# Reshaping an antibody against a bacterial glutathione S-transferase domain protein

The target is a bacterial glutathione S-transferase domain protein. Its binding site spans helices, strands and loops, and mixes aromatic side chains with charged ones.

Target sequence: MIILHIAKRKDWEDGLEKGEYSPRSLSFEGFIHCSTAEQIINIANANFKNEKGLVLLCIDSSKVKAEIHFEKGGREYYPHIYGPLNLDAVVKTCEFEPGLDGNFSLPAGVEELVRLFK

The binder, an antibody Fv, starts as: VH: EVQLQQSGAELVRPGALVKLSCKASGFTVRDYPMHWVKQRPEQGLEWIGWIYSRNGRIIYDPRFRGKASITADTSSNTAYLQLSSLTSEDAAVYYCATLVFYPGDGMEYWGQGTTLTVSA VL: DIQMTQSPSSLFASLGGKVTITCKASQDVSRELAWFQHKPGKGPRLLIHYASNLQPGIPSRFSGSGSGRDYSFSISNLEPEDIATYYCLQYYEGGTFGGGTKLEIK

Predicted complex (target, then binder):
């Protein structure tokens, strides 16, 4: 299935150079925060309102080498990746920019991608 | 409901070793990072490190390497902080916590603290 | 290793007034900075995460701002319950608390 991650562009570009993506949440929280397509916009608006310089990673969970667990965060269960993300698991990246009101919308093609990977 | 219950106050001698415990309820220690924080009146709060028991990862602040050892026992749902070669500088209140600050997908819970006294 | 410089170390203020506390990081922490309230006999309490995001249940008179290396925390309309020590925490790489600010209200 496709799971989604909001990356800072600089962290994603560093991962491309180094051959694996390791966001800072690994050093303090121990996992990479991911969301389903149904969760991602609420998460984006809660955490990143008005923030520029973000990239949405579309990840094929079946290709992720690290452990993935759906765990309760707040009121819902979220996919968490417990280690660095291998780059070949990322099947699409999208510019992820807030609108004029500072809120986000799902980039074009992401819903179709989610359907194709079930 | 989530609760972190820490072991009681400790009075120990210089040079000794102590092991503090933090029992979790309402979530599984295996699935969330367990942090330890030291509090002294004049130095404030200091982050010691964390353990993630599912994969065995442990991270320490460099100032606590060789002083602190963080472990967990998933069968008893308990995290531990071991402090070695105790000195007066180790006398403090120690907190355990699970800290995930991501709104919508996060947790913040603290234990009540354990007071460690080091006396000759 | 990221260092946090918190200022001032102590404050005196009047009820109904406003105070501002600052933290400066030794390097860019990309807004991964939290503010905590700590009262004697209790564990710390998270007020603000990601520089400016107020935790549920925390009054809007608490606020945070900043980016890069420079962060500010303010309390307006001070109340007696605000007597506490306040800490910033960077969580960009490991964790580092600021030195704390003891707030007294008269």
């Amino acid at each position: 299935m496709i799971i989604l991650h909001i990356a800072k562009r600089k962290d994603w570009e560093d991962g491309l150079e180094k051959g694996e993506y390791s966001p800072r949440s690994l050093s303090f929280e121990g996992f990479i925060h991911c969301s389903t397509a149904e969760q991602i916009i609420n998460i984006a608006n809660a955490n990143f309102k008005n923030e520029k310089g973000l990239v949405l990673l579309c990840i094929d969970s079946s290709k992720v080498k690290a452990e993935i667990h759906f765990e309760k965060g707040g009121r819902e269960y979220y996919p968490h990746i417990y280690g660095p993300l291998n780059l070949d698991a990322v099947v699409k990246t999208c510019e992820f920019e807030p609108g004029l009101d500072g809120n986000f919308s799902l980039p074009a093609g992401v819903e179709e991608l989610v359907r194709l990977f079930k | 409901e989530v609760q972190l219950q820490q072991s009681g106050a400790e009075l120990v001698r210089p040079g000794a070793l102590v092991k503090l415990s933090c029992k979790a309820s309402g979530f599984t220690v295996r699935d969330y990072p367990m942090h330890w924080v030291k509090q002294r009146p004049e130095q404030g709060l200091e982050w010691i490190g964390w353990i993630y028991s599912r994969n065995g990862r442990i991270i320490y602040d460099p100032r606590f390497r060789g002083k602190a050892s963080i472990t967990a026992d998933t069968s008893s749902n308990t995290a531990y902080l071991q402090l070695s070669s105790l000195t007066s500088e180790d006398a403090a209140v120690y907190y355990c916590a699970t800290l995930v600050f991501y709104p919508g997908d996060g947790m913040e819970y603290w234990g009540q603290g354990t007071t460690l006294t080091v006396s000759a | 290793d990221i260092q946090m410089t918190q200022s001032p170390s102590s404050l005196f203020a009047s009820l109904g007034g406003k105070v501002t506390i600052t933290c400066k990081a030794s390097q860019d922490v990309s807004r991964e900075l939290a503010w905590f309230q700590h009262k004697p006999g209790k564990g710390p309490r998270l007020l603000i995460h990601y520089a400016s995001n107020l935790q549920p249940g925390i009054p809007s008179r608490f606020s945070g701002s900043g980016s890069g290396r420079d962060y500010s925390f303010s309390i307006s309309n001070l109340e007696p319950e605000d007597i506490a020590t306040y800490y910033c925490l960077q969580y960009y790489e490991g964790g580092t608390f600021g030195g704390g600010t003891k707030l007294e209200i008269k």

All structures and binding changes described here are computed, and none has been checked by experiment. Binder residues carry H: for the heavy chain or L: for the light chain, numbered sequentially along each. Residues without a prefix belong to the target.

## L:G94L

In CDR-L3, L:G94 hydrogen-bonds through its backbone to S27. Does leucine here give better affinity than the starting design has?

Yes, predicted affinity is better, and this variant becomes the current lead. The backbone bond stays. Elsewhere, H:Y32 gains contact with E71, H:P33 moves from E29 to Y82, and H:W50 bonds to the F28 backbone, while H:R57 loses its bond to L26. Leucine adds no contact itself, so it may act indirectly by restricting the loop.

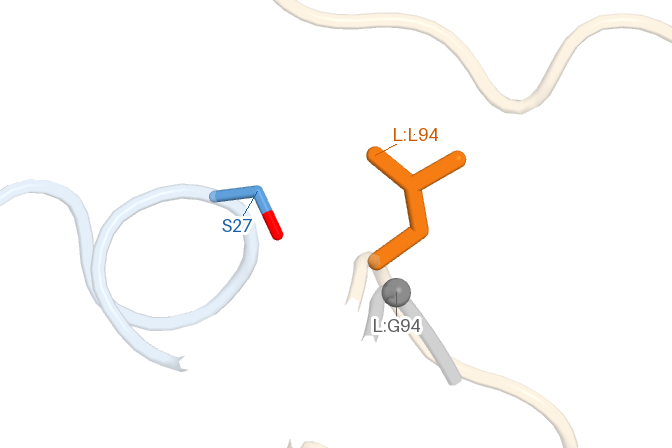
L:G94L beside S27, with the old side chain gray, the new one orange and target residues blue. Only one of the repeated predictions is pictured each time, with dashes for its possible hydrogen bonds; the description keeps to bonds found in a majority of the models.

## H:P33H

H:P33 in CDR-H1 rests against Y82. Would you expect histidine to loosen the binder's hold?

Yes, the modeled hold loosens, and proline stays. Histidine reaches E29, G30, F31 and Y82, but H:D31 loses its backbone bond to Y82 and H:Y32 leaves E71. The extra contacts may come at the cost of the loop's shape.

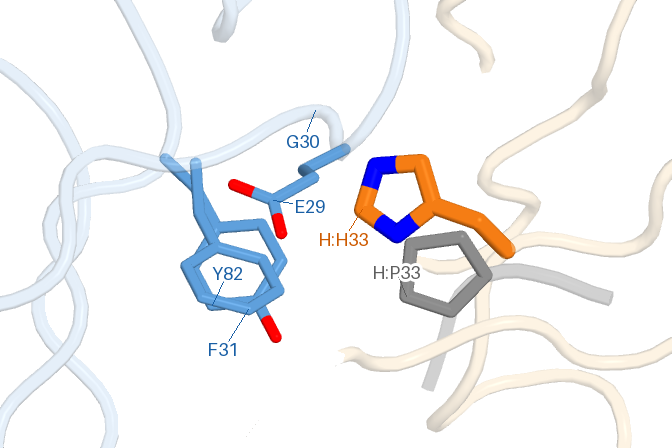
H:P33H with E29, G30, F31 and Y82.

## L:L94V

L:L94 meets the target through its backbone bond to S27. Does valine raise, lower or preserve binding?

It lowers predicted binding, so leucine is kept. The S27 bond survives, but H:Y32 loses E71 and H:P33 returns from Y82 to E29, undoing shifts that came with leucine. Valine is shorter and branches nearer the backbone, so it may support the loop differently.

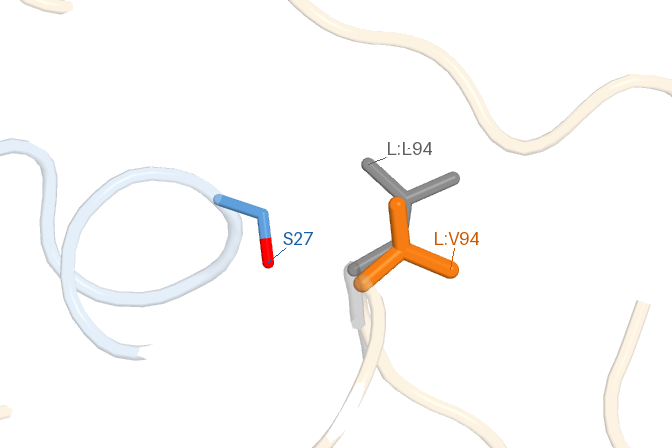
L:L94V next to S27.

## L:Y50K

L:Y50 in CDR-L2 lies against K8, F48 and E51, and hydrogen-bonds to E51. True or false: lysine would boost affinity.

False; computed affinity goes down, and tyrosine remains. Lysine forms a salt bridge with E51 and contacts N47 and F48, but no longer K8. The charge pair probably fails to repay the loss of a broad aromatic surface.

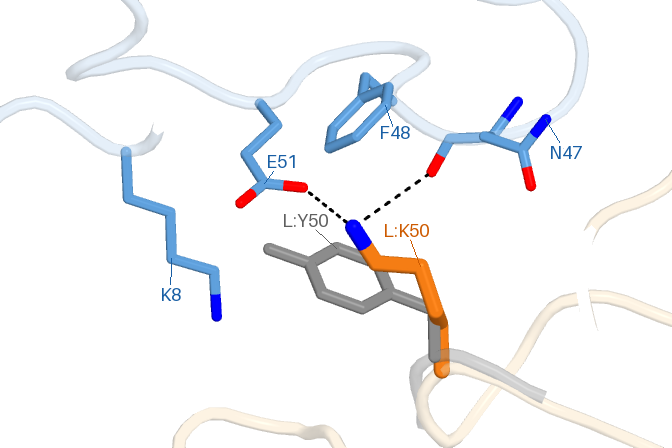
L:Y50K among K8, N47, F48 and E51.

## H:L99W

H:L99 in CDR-H3 is one of several binder residues surrounding F28. Does tryptophan give better affinity than the current lead has?

No, predicted affinity is far poorer, and the replacement is dropped. Tryptophan still touches F28. H:R54 gains a salt bridge to E67 and H:N55 a bond to Y82, but CDR-H1 loses hydrogen bonds to Y82 and K72. The large ring likely crowds the space around F28.

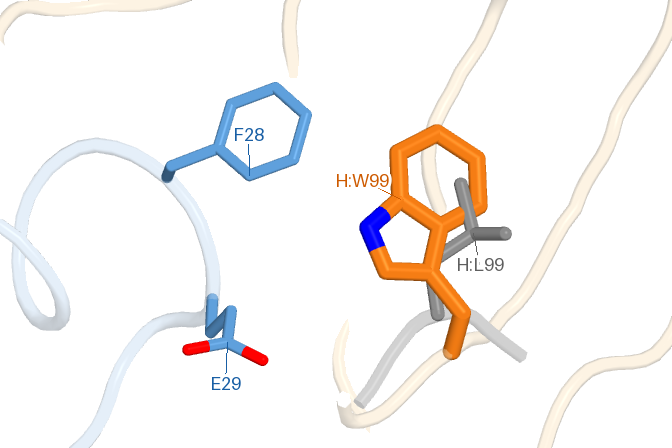
H:L99W beside F28 and E29.

## H:Y32H

H:Y32 in CDR-H1 leans on E71 and hydrogen-bonds to the K72 backbone. Would you expect histidine to loosen the hold?

No, the predicted hold tightens, and H:Y32H joins L:G94L in the current lead. Histidine only grazes E71 and K72, and H:D31 loses its backbone bond to Y82. These contacts do not explain the gain.

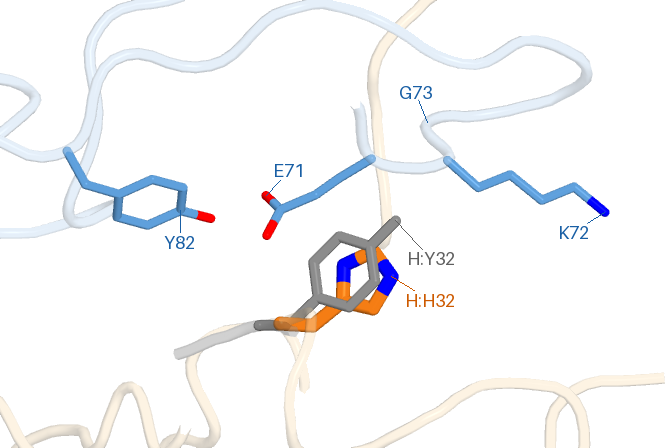
H:Y32H near E71, K72, G73 and Y82.

## H:R54G

H:R54 in CDR-H2 sits against the target's H69. Does glycine raise, lower or preserve binding?

It lowers modeled binding, so arginine stays. Glycine scarcely reaches E67, although H:H32 now settles against E71. Removing the side chain gives up the H69 contact and may also make the loop too flexible.

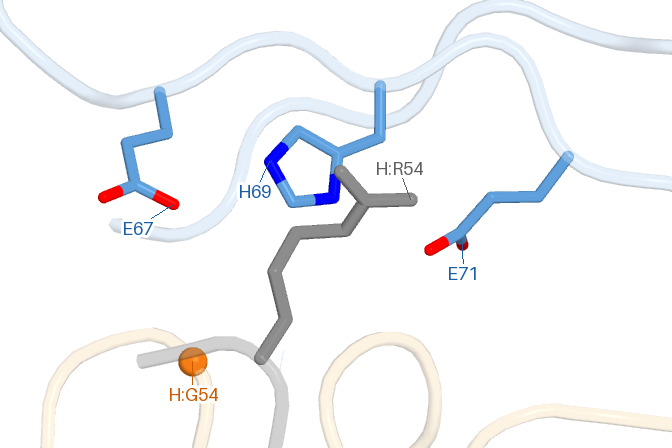
H:R54G with E67, H69 and E71.

## H:P33H alongside H:H32

With histidine now next door, H:P33 only brushes E29 and Y82. True or false: H:P33H would boost affinity in this setting.

False; predicted affinity falls, and proline is retained. Histidine contacts E29, G30 and Y82 and bonds to the E29 backbone. Proline's rigidity may be worth more in this pose than the added contacts.

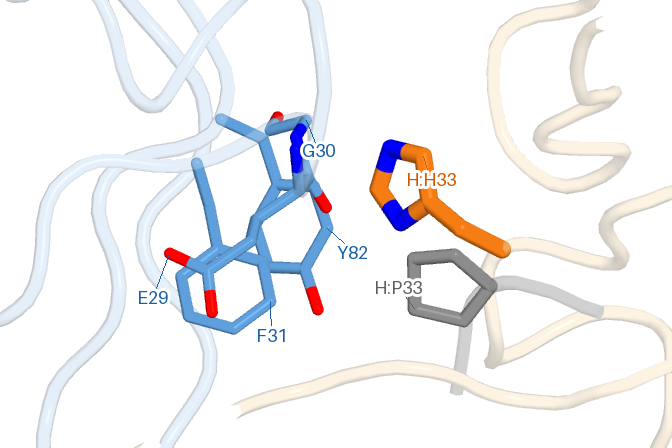
H:P33H among E29, G30, F31 and Y82.

## H:D105M

H:D105 in CDR-H3 hydrogen-bonds to the target's H33 and H80 and nestles against Y78 and H80. Does methionine give better affinity than the current lead has?

No, computed affinity is poorer, and aspartate stays. Methionine touches the target's H33 and I43 and bonds to H80 through its backbone. H:Y102 loses I43, and H:G106 loses a backbone bond with G74. A short polar group probably suits the two histidines better than a long hydrophobic one.

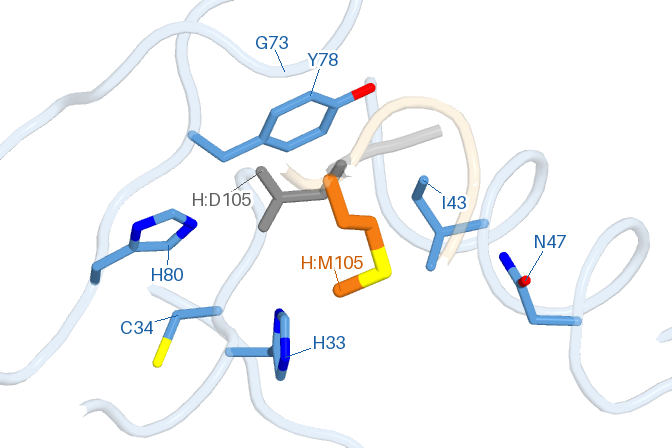
H:D105M with target residues including H33, I43, Y78 and H80.

## H:D105Q

Glutamine offers a neutral amide where H:D105 links the two target histidines. Would you expect it to loosen the hold?

Yes, the hold is predicted to loosen, leaving the current lead unchanged. Glutamine bonds to the target's H33 and touches Y78, but loses H80. Polarity alone seems insufficient, and aspartate's length, charge or both may matter.

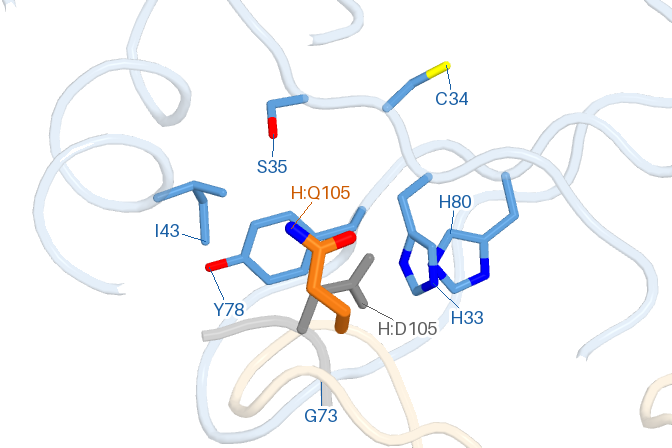
H:D105Q with target residues including H33, Y78 and H80.

## H:L99Q

H:L99 presents a hydrophobic surface to F28. Does glutamine raise, lower or preserve binding?

It lowers predicted binding sharply, and leucine remains. Glutamine finds no lasting target contact and the binder shifts. Despite some new contacts elsewhere, H:V100 loses F31, while H:F101 loses F28 and its bond to E29. Together with the tryptophan variant, this suggests a need for a nonpolar side chain of moderate size.

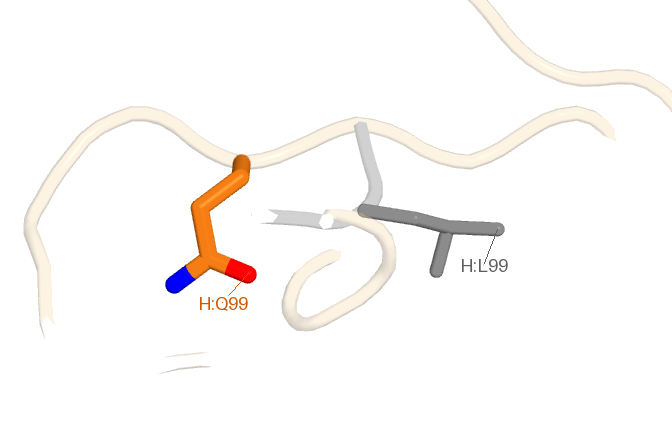
H:L99Q, with the old binder laid onto the new pose and no target residue near enough to draw.

## L:Y92H

L:Y92 in CDR-L3 lies against R24. True or false: histidine would boost affinity.

False; modeled affinity drops, so tyrosine is kept. Histidine still contacts R24 and even adds a hydrogen bond to it. Tyrosine's larger, electron-rich ring may be the better partner for arginine.

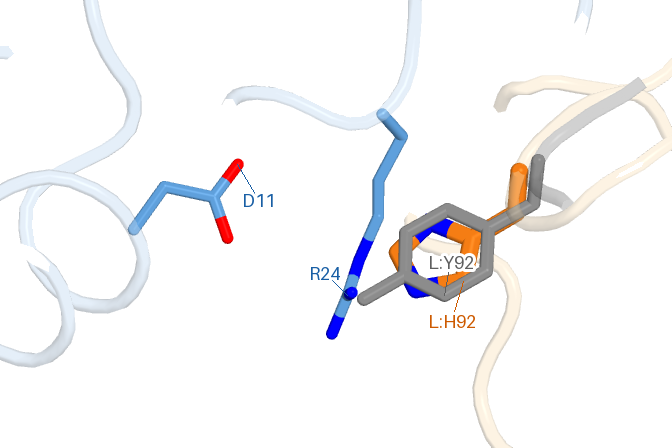
L:Y92H near D11 and R24.

## L:H49N

The framework residue L:H49 makes only glancing contact with N47. Does asparagine give better affinity than the current lead has?

No, predicted affinity is poorer, and histidine stays. Asparagine has no consistent contact with the target. So small a change in contacts leaves the result unexplained.

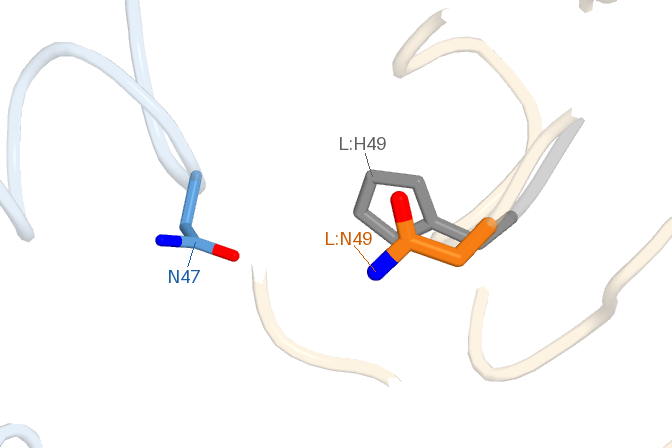
L:H49N beside N47.

## L:E32R

L:E32 in CDR-L1 forms a salt bridge with K8. Would you expect arginine to loosen the hold?

Yes, the computed hold loosens, and the variant is set aside. The bridge disappears and arginine merely skims F48. H:Y102 loses I43, N47 and F48, although H:R54 gains a bridge to E67. The reversed charge probably costs binding because it gives up K8 without finding an acidic partner.

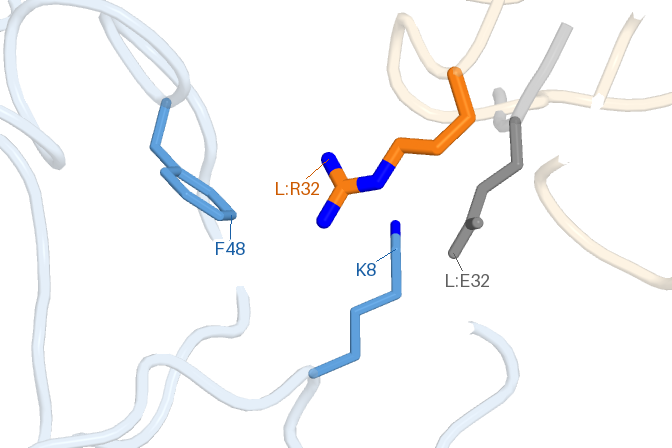
L:E32R with K8 and F48.

## H:P33H, L:E32K and L:E93D

H:P33 lightly touches E29 and Y82, L:E32 pairs with K8, and L:E93 in CDR-L3 forms a salt bridge with R24. Do histidine, lysine and aspartate, respectively, raise, lower or preserve binding when introduced together?

They raise predicted binding, and all three enter the current lead. The binder shifts its pose. H:H33 rests on G30 and Y82, and L:K32 forms a salt bridge with E29. L:D93 touches R24, hydrogen-bonds to S27 and makes a backbone-to-backbone bond with F28. H:R54 gains a bridge to E67, while CDR-H3 gives up some contacts with E29, F31 and I43.

The new pose may explain why histidine and a positive charge are accepted where each fared worse alone. No single replacement can be given the credit.

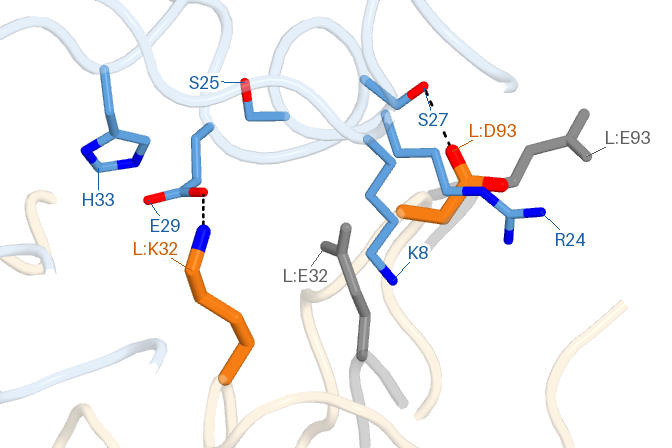
L:E93D and L:E32K with the target's K8, R24, S25, S27, E29 and H33.

## The resulting design

The best design overall carries H:Y32H, H:P33H, L:E32K, L:E93D and L:G94L. It is predicted to bind far better than the starting antibody, and its interface is modeled with confidence.

Its sequence: VH: EVQLQQSGAELVRPGALVKLSCKASGFTVRDHHMHWVKQRPEQGLEWIGWIYSRNGRIIYDPRFRGKASITADTSSNTAYLQLSSLTSEDAAVYYCATLVFYPGDGMEYWGQGTTLTVSA VL: DIQMTQSPSSLFASLGGKVTITCKASQDVSRKLAWFQHKPGKGPRLLIHYASNLQPGIPSRFSGSGSGRDYSFSISNLEPEDIATYYCLQYYDLGTFGGGTKLEIK

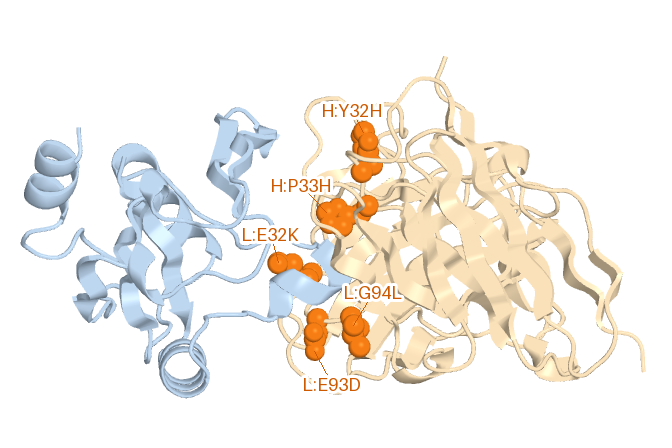
The whole final complex, with the target pale blue, the binder pale orange and side chains that differ from the start as orange spheres.

## What this target wants from a binder

The predictions favor a largely aromatic, hydrophobic pocket around F28, built from H:H35, H:W47, H:F101, L:L89 and L:Y91. H:W50 and L:D93 add hydrogen bonds to S27 and F28. Further rings cover the surroundings: H:H33 and H:Y52 on Y82, H:Y102 on F31 and E71, L:Y92 on R24, and L:Y50 on N47. Positive side chains have acidic partners, with L:K32 meeting E29 and H:R54 meeting E67.

The models also prefer leucine at L:94 and H:99 and histidine at H:32 and L:49, though none is a main contact in the final pose. Aspartate at H:105 is preferred to methionine or glutamine, a comparison made only in the earlier pose.

Above all, the predictions argue against a bulky or polar residue at H:99. They also disfavor stripping H:R54 of its side chain, or trading the tyrosines at L:50 and L:92 for lysine and histidine. H:H33, L:K32 and L:D93 are supported only as a set, and added contacts alone are no sure sign of better predicted binding.